The site on this bacterial HIT family protein mixes greasy side chains with acidic and basic ones. A binder has to cover the nonpolar surface without leaving nearby charges stranded from water or a partner.

The target sequence: MTADCVFCRIPAREDAGHSRKADVVFRSPETTVFVGTGRWTDKYSNVLVIQKDHYESLFDLPDELASLLHHTGRIVADGLVDVFECDSISVRQDNRPAGGQEVLHWHIHLTPRYPNDVGAPKSADKEFTDDNARAECARQLRSHLEHDSHT

The starting design, a 70-residue minibinder: GEEEELEELLEDLELWRQFLKLFARYMAKNGGKMSPEQREFDRKIFMKQFRKLLQLYREVEEAREEAEEQ

A model of the two together, with the target as the first chain:
């Protein structure tokens, strides 16, 4: 764990930069899934999947952990299709600063997409969300996935 | 304190349980489109995590009961 890394602090149950503990949607011993600070519409937030241990990018991530993270991302993405009632999910991963990586801790973004969407999600077009909006989004995602057949 | 640490662990286990619920729905929704080998692979991973989660809940509950008895 690297104390300077904001994405190391989220698995450690710490507030980190703009991210708050209430943003976390799911957790396992090796993974954390949380609502990111960026948002495209009022219907969704960027959802991130990260690992507990500090690895900077795809160049450093051990293969077995990469397999686990991809599997987790697939499961979460499938659930998000139901929650956001979207057509598909874009998965975005930037590796190293010139590629757009701002936090040097491996992560993927899961972004809902709709039939008329074109092109990849633009990182420069993200809006920051406030803490209460992200916490409510995380709560709604957890609640919807737990009780979707009755709500 | 120790009670607060146990409560935080329970919160983490609950978030893990919710992920496993999602995983179970994923398998039910998509199983018909998977090979038998993929279904068995997913089932084994799910069950390993589920058994470990149950074990950890029992361990936390036993620790809380022992603390209350002391």
């Amino acid at each position: 764990m690297t104390a300077d890394c904001v994405f190391c602090r989220i698995p450690a149950r710490e507030d980190a930069g703009h991210s708050r503990k209430a943003d976390v949607v799911f957790r396992s011993p090796e993974t954390t899934v949380f609502v990111g600070t960026g948002r495209w519409t009022d219907k969704y937030s960027n959802v991130l999947v990260i690992q507990k241990d500090h690895y900077e990018s795809l160049f450093d991530l051990p293969d077995e952990l990469a397999s686990l993270l991809h599997h987790t991302g697939r499961i979460v993405a499938d659930g998000l299709v139901d929650v956001f009632e979207c057509d598909s999910i874009s998965v975005r991963q930037d590796n190293r600063p010139a590629g757009g990586q701002e936090v040097l801790h491996w992560h993927i973004h899961l972004t809902p997409r709709y039939p008329n969407d074109v092109g990849a999600p633009k990182s420069a077009d993200k809006e920051f969300t406030d803490d209460n909006a992200r916490a409510e989004c995380a709560r709604q995602l957890r609640s919807h996935l737990e009780h979707d057949s009755h709500t | 304190g120790e009670e607060e640490e146990l409560e935080e662990l329970l919160e983490d286990l609950e978030l893990w349980r919710q992920f496993l619920k999602l995983f179970a729905r994923y398998m039910a929704k998509n199983g018909g489109k998977m090979s038998p080998e993929q279904r068995e692979f997913d089932r084994k991973i799910f069950m390993k995590q589920f058994r470990k989660l149950l074990q950890l809940y029992r361990e936390v509950e036993e620790a809380r009961e022992e603390a209350e008895e002391q």

All structures and outcomes here are model predictions, untested by experiment. Every replacement is made on the binder's best design so far, the incumbent.

## Trial 1

Is the F19E/Y26H/D42K variant a stronger binder? No, it's predicted to be far weaker, with no reliable pose. In the incumbent, Phe19 rests on target Phe26, Thr72 and Ile75, while Tyr26 and Asp42 hydrogen-bond to target Arg74 and His71, respectively. Charge in Phe19's greasy seat is a plausible culprit, though not isolated.

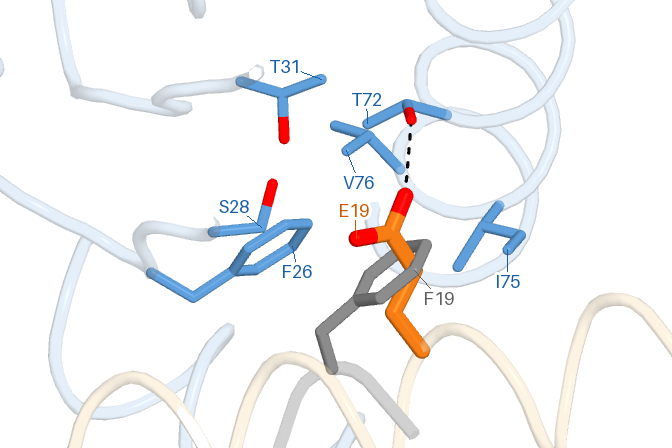
F19E near target Phe26, Thr72 and Ile75, with the old side chain gray, the new orange and target residues blue. Throughout, dashed lines are the polar contacts of just the one model drawn; some don't hold up in repeat predictions, and the text doesn't count them.

## Trial 2

Should E8K/Q18N/F19N be avoided? Yes, predicted binding drops sharply, and placement becomes uncertain. Binder Glu8 only grazes the target, but Gln18 hydrogen-bonds to target Glu146. Asparagine shortens that reach and, at position 19, removes the ring.

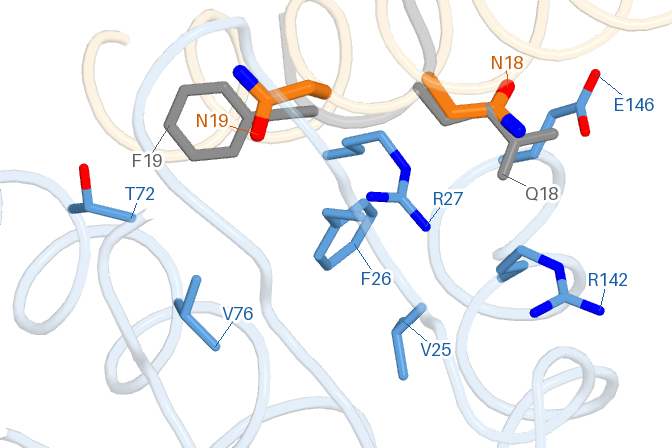
F19N and Q18N, laid onto the incumbent's pose, near target Phe26, Thr72 and Glu146.

## Trial 3

What does D12L/R17Y/F23Y do to affinity? It lowers it greatly in the model. The binder loses Asp12's salt bridges to target Arg13 and Arg27, and Arg17's to target Glu146. Its Tyr23 keeps the old contacts, so lost charge pairing may be responsible.

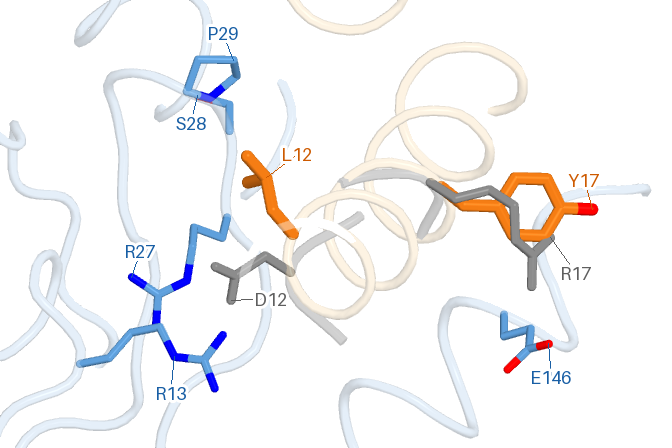
D12L and R17Y near target Arg13, Arg27 and Glu146.

## Trial 4

Is binding impaired by Q55K? No, it's predicted to be preserved. Neither side chain, on the binder's second helix, steadily touches the target. The incumbent stays.

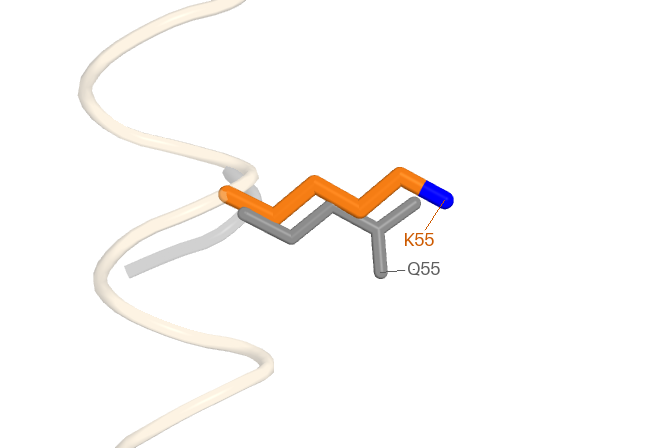
Q55K, with no target residue close enough to draw.

## Trial 5

Is the Q18V variant a stronger binder? No, it's modelled as much weaker, without a dependable pose. Binder Gln18 lies against target Phe26 and Arg142 and bonds to Glu146. Valine is shorter, nonpolar and less suited to a helix, any of which could matter.

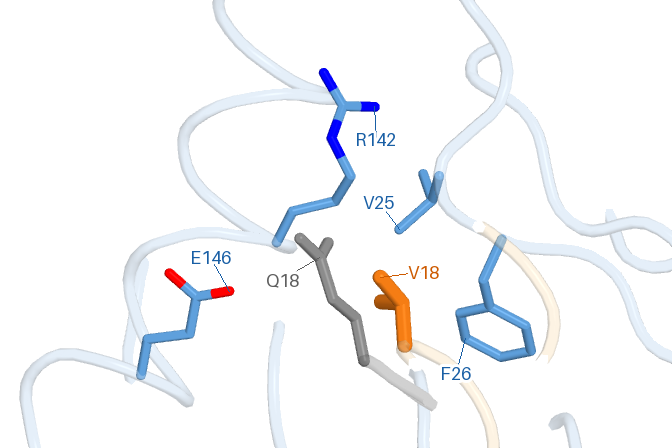
Q18V near target Phe26, Arg142 and Glu146.

## Trial 6

Should L22E/F23Y/R25S be avoided? Yes, computed binding falls steeply. Binder Leu22 covers target Phe26, Ile75, Val76 and Leu145, but glutamate keeps only Ile75. The binder's Tyr23 loses Ile75, its Ser25 loses Leu145, and the pose shifts. The nonpolar patch probably disfavors a charge.

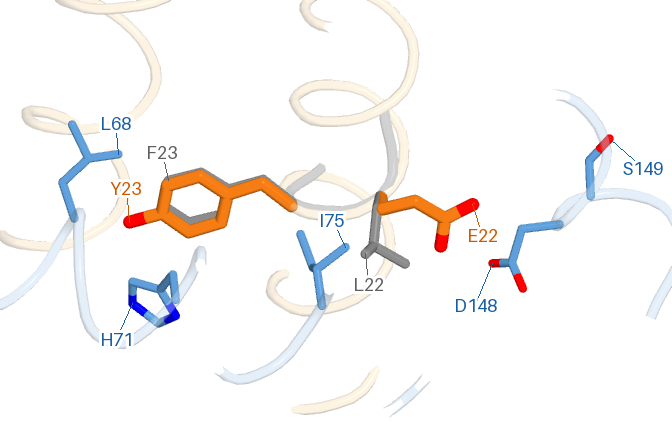
L22E and F23Y near target His71 and Ile75, with the old binder laid onto the new pose.

## Trial 7

What does L15D do to affinity? It lowers it, the model predicts. Binder Leu15 touches target Val24, Phe26 and Arg142. Aspartate instead pairs with target Arg13 and Arg27 as the pose moves and binder Asp12 loses its bridge to Arg27. The new pairs apparently cannot repay the lost packing.

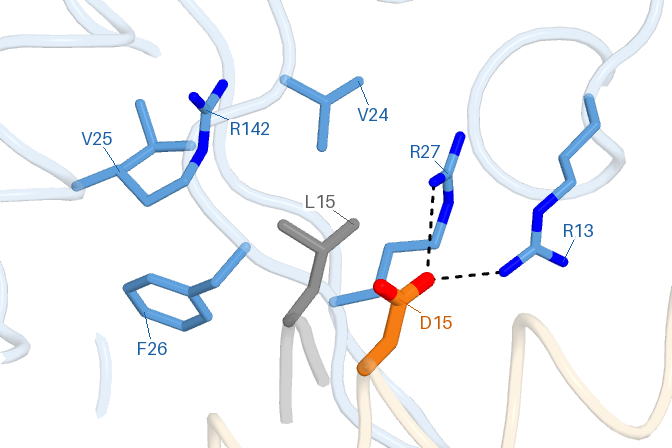
L15D near target Arg13, Phe26, Arg27 and Arg142.

## Trial 8

Is binding impaired by D12Q/L22D/R25H? Yes, severely in the prediction, and no trustworthy pose emerges. The binder gives up Asp12's charge, Leu22's nonpolar bulk and Arg25's hydrogen bond to the backbone of target Leu145. Their shares cannot be separated.

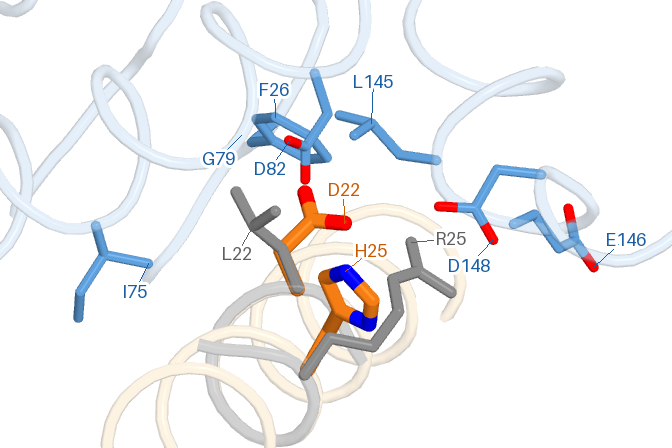
L22D and R25H, laid onto the incumbent's pose, near target Phe26, Ile75 and Leu145.

## Trial 9

Is the F23A/R25H/N30H variant a stronger binder? Yes, it's predicted to be stronger, and becomes the incumbent. Binder Ala23 keeps target Ile75 but releases His71, which binder Ile45 now touches, while binder Asp42 pairs with target Arg74. The smaller residue may let the second helix settle closer. Binder His25 still leans on target Leu145, without the backbone bond, and binder His30 adds packing to the hydrogen bond with target Asp78. This trial alone credits no single replacement.

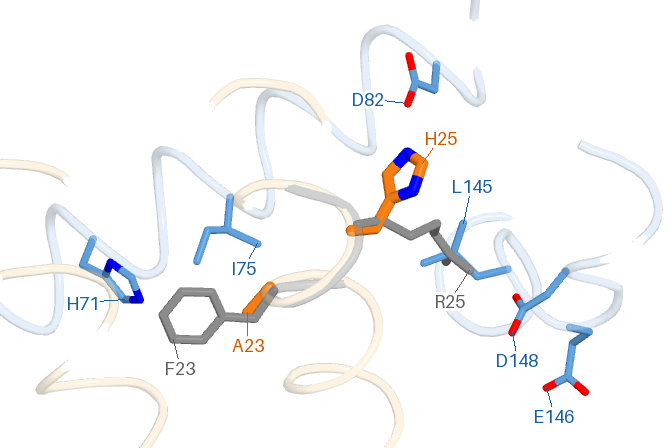
R25H and F23A near target His71, Ile75 and Leu145.

## Trial 10

Should D12W/A23G/F41E be avoided? Yes, expected binding plunges and the pose is unresolved. Tryptophan cannot keep binder Asp12's salt bridge to target Arg27, and glycine removes the methyl touching target Ile75 and may loosen the helix. Binder Phe41 only brushes target Ser67 beforehand.

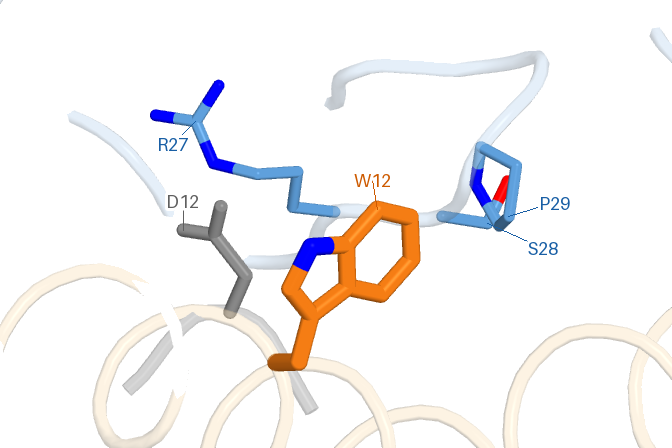
D12W, laid onto the incumbent's pose, near target Arg27, Ser28 and Pro29.

## Trial 11

What does L15Y do to affinity? It raises it in the model, and this variant takes over as incumbent. Tyrosine keeps leucine's contacts with target Phe26 and Arg142 but drops Arg27. Binder Trp16 gains target Phe26, and binder Gln49 reaches target Leu68. A flat ring plausibly suits both the aromatic neighbor and arginine's planar charge.

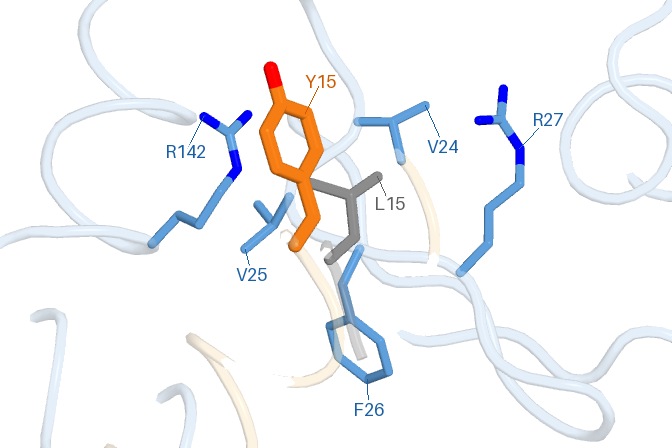
L15Y near target Phe26, Arg27 and Arg142.

## Trial 12

Is binding impaired by E8D/A23F/L56M? Yes, heavily, by prediction. Binder position 8 trades its salt bridge with target Lys21 for contact with Arg13, and position 56 loses target Pro29. The restored Phe23 regains target His71, but binder Phe19 loses target Val76, perhaps through crowding.

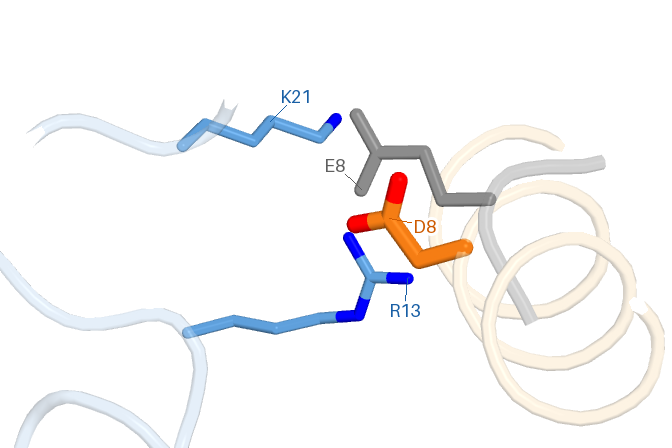
E8D near target Arg13 and Lys21.

## Trial 13

Is the E8D/Q18V/H25K variant a stronger binder? No, it's computed to be far weaker. Binder Asp8 pairs with target Arg13, Val18 moves from target Arg142 to Leu145 and Glu146, and Lys25 finds no steady partner. The binder's Arg17 and Lys21 both lose their bridges to target Glu146. This echoes the earlier result for Q18V alone.

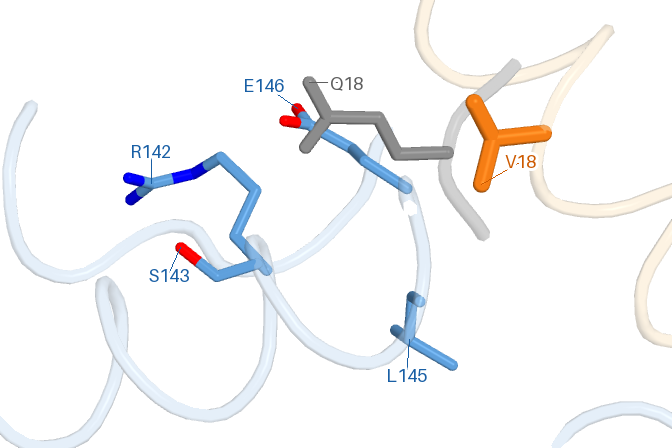
Q18V near target Arg142, Leu145 and Glu146.

## Trial 14

Should L22A be avoided? Yes, predicted binding drops. Binder Leu22 now sits against target His144 and Leu145, whereas alanine touches Phe26 and Leu145. Binder Arg17 also loses its bridge to target Glu146. A methyl group probably underfills this space.

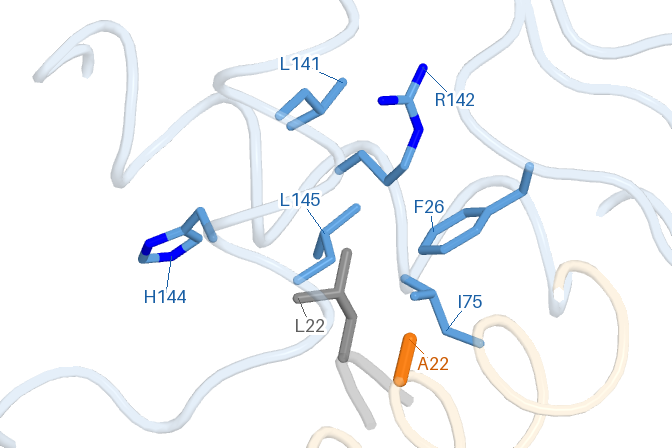
L22A near target Phe26, His144 and Leu145.

## Trial 15

What does Q18V/L22A/V60T do to affinity? It lowers it markedly in the model. Binder Val18 touches target Arg142 and Glu146, Ala22 keeps only target Leu145, and position 60 stays out of steady contact. The first two replacements have each fared poorly alone, so they are the likely causes.

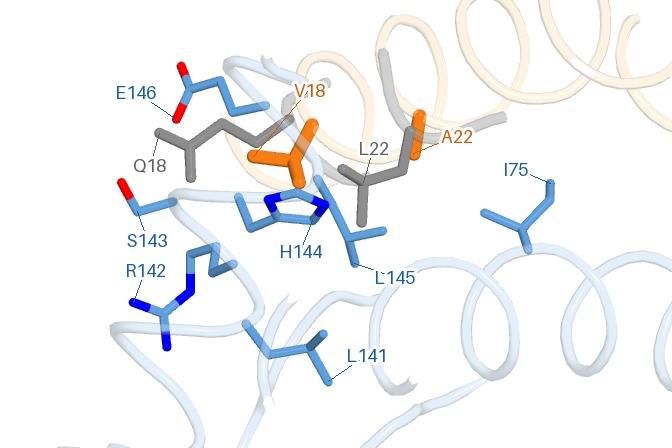
Q18V and L22A near target Arg142, His144, Leu145 and Glu146.

## Trial 16

Is binding impaired by W16L? Yes, it's predicted to be impaired. Binder Trp16 spreads across target Phe26, Ser28 and Pro29, while leucine merely skims Arg27 and Ser28. This stretch of strand and loop seems to need a broad side chain.

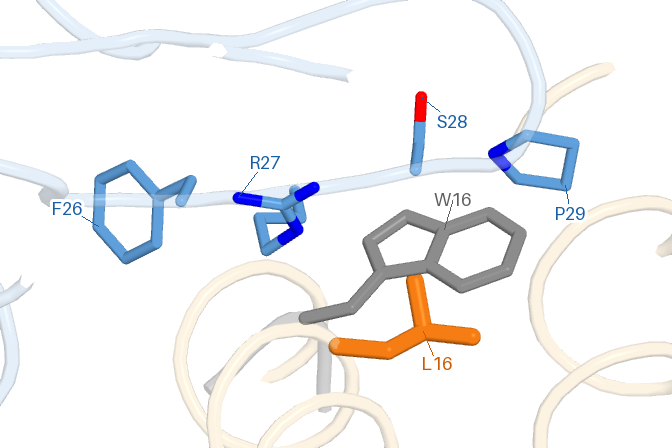
W16L near target Phe26, Arg27, Ser28 and Pro29.

## Trial 17

Is the H25K variant a stronger binder? No, it's modelled as weaker. Lysine leaves target Leu145 to hydrogen-bond with Thr151 and the backbone of Asp148. Binder Gln18 loses target Arg142, and binder Arg17 loses target Glu146. Bonds to the target's possibly mobile tail may be worth less than those contacts.

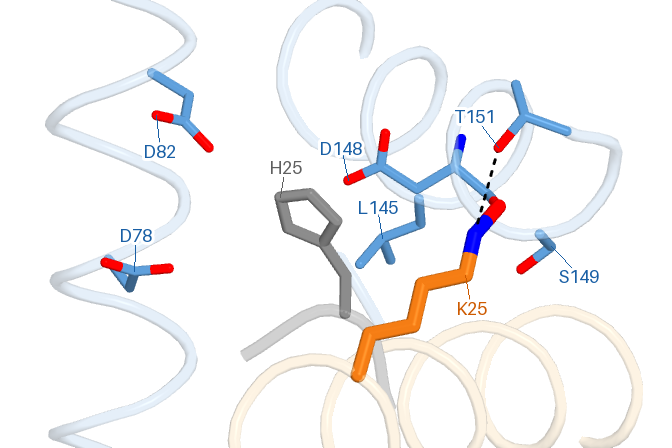
H25K near target Leu145, Asp148 and Thr151.

## Trial 18

Should A23F be avoided? Yes, predicted binding drops a long way. Phenylalanine adds target His71 to the Ile75 contact, but the binder's Trp16, Gln18 and Phe19 lose target Phe26, Arg142 and Val76, respectively. The ring may push the helix out of its best fit, which suggests that F23A contributed to the gain in trial 9.

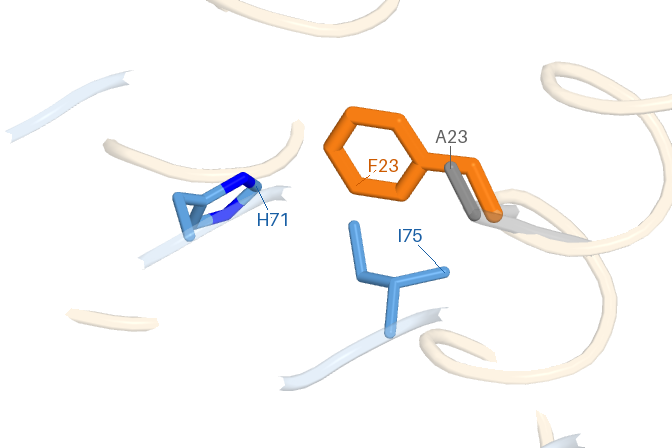
A23F near target His71 and Ile75.

## What the target wants

The best design comes from trial 11 and carries L15Y/F23A/R25H/N30H. Its modelled interface is confident, and it is predicted to bind far better than the start.

Its sequence: GEEEELEELLEDLEYWRQFLKLAAHYMAKHGGKMSPEQREFDRKIFMKQFRKLLQLYREVEEAREEAEEQ

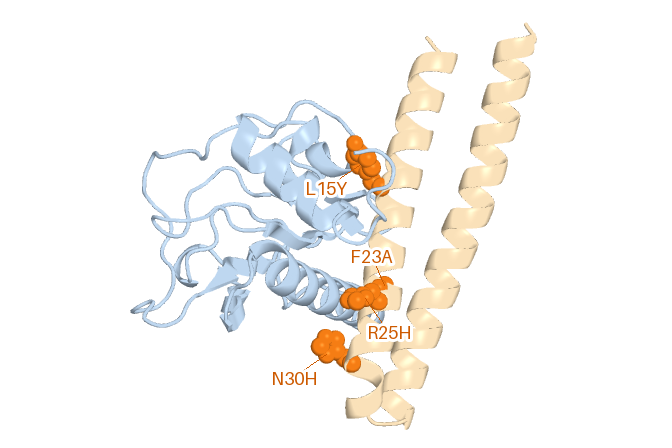
The final complex, with the target pale blue, the binder pale orange and side chains changed from the start as orange spheres.

The predictions favor a nonpolar core on the binder's first helix: Tyr15 against target Phe26 and Arg142, Trp16 over target Phe26 and Pro29, Phe19 on target Phe26, Ile75 and Val76, and Leu22 against target Leu145. They also favor small alanine at binder position 23, glutamine over valine at 18, and histidine over lysine at 25.

Around that core, the best model pairs binder Asp12 with target Arg13 and Arg27, binder Arg17 and Lys21 with target Glu146, and binder Lys29 and His30 with target Asp78. The second helix adds Asp42 against target Arg74 and Ile45 against target Leu68 and His71. None of these positions, nor Phe19, is tested alone.

The predictions disfavor acids at binder positions 15, 19 and 22, smaller side chains at 16 and 22, and a phenyl ring at 23. A new contact is no sure gain when it displaces the ones around it.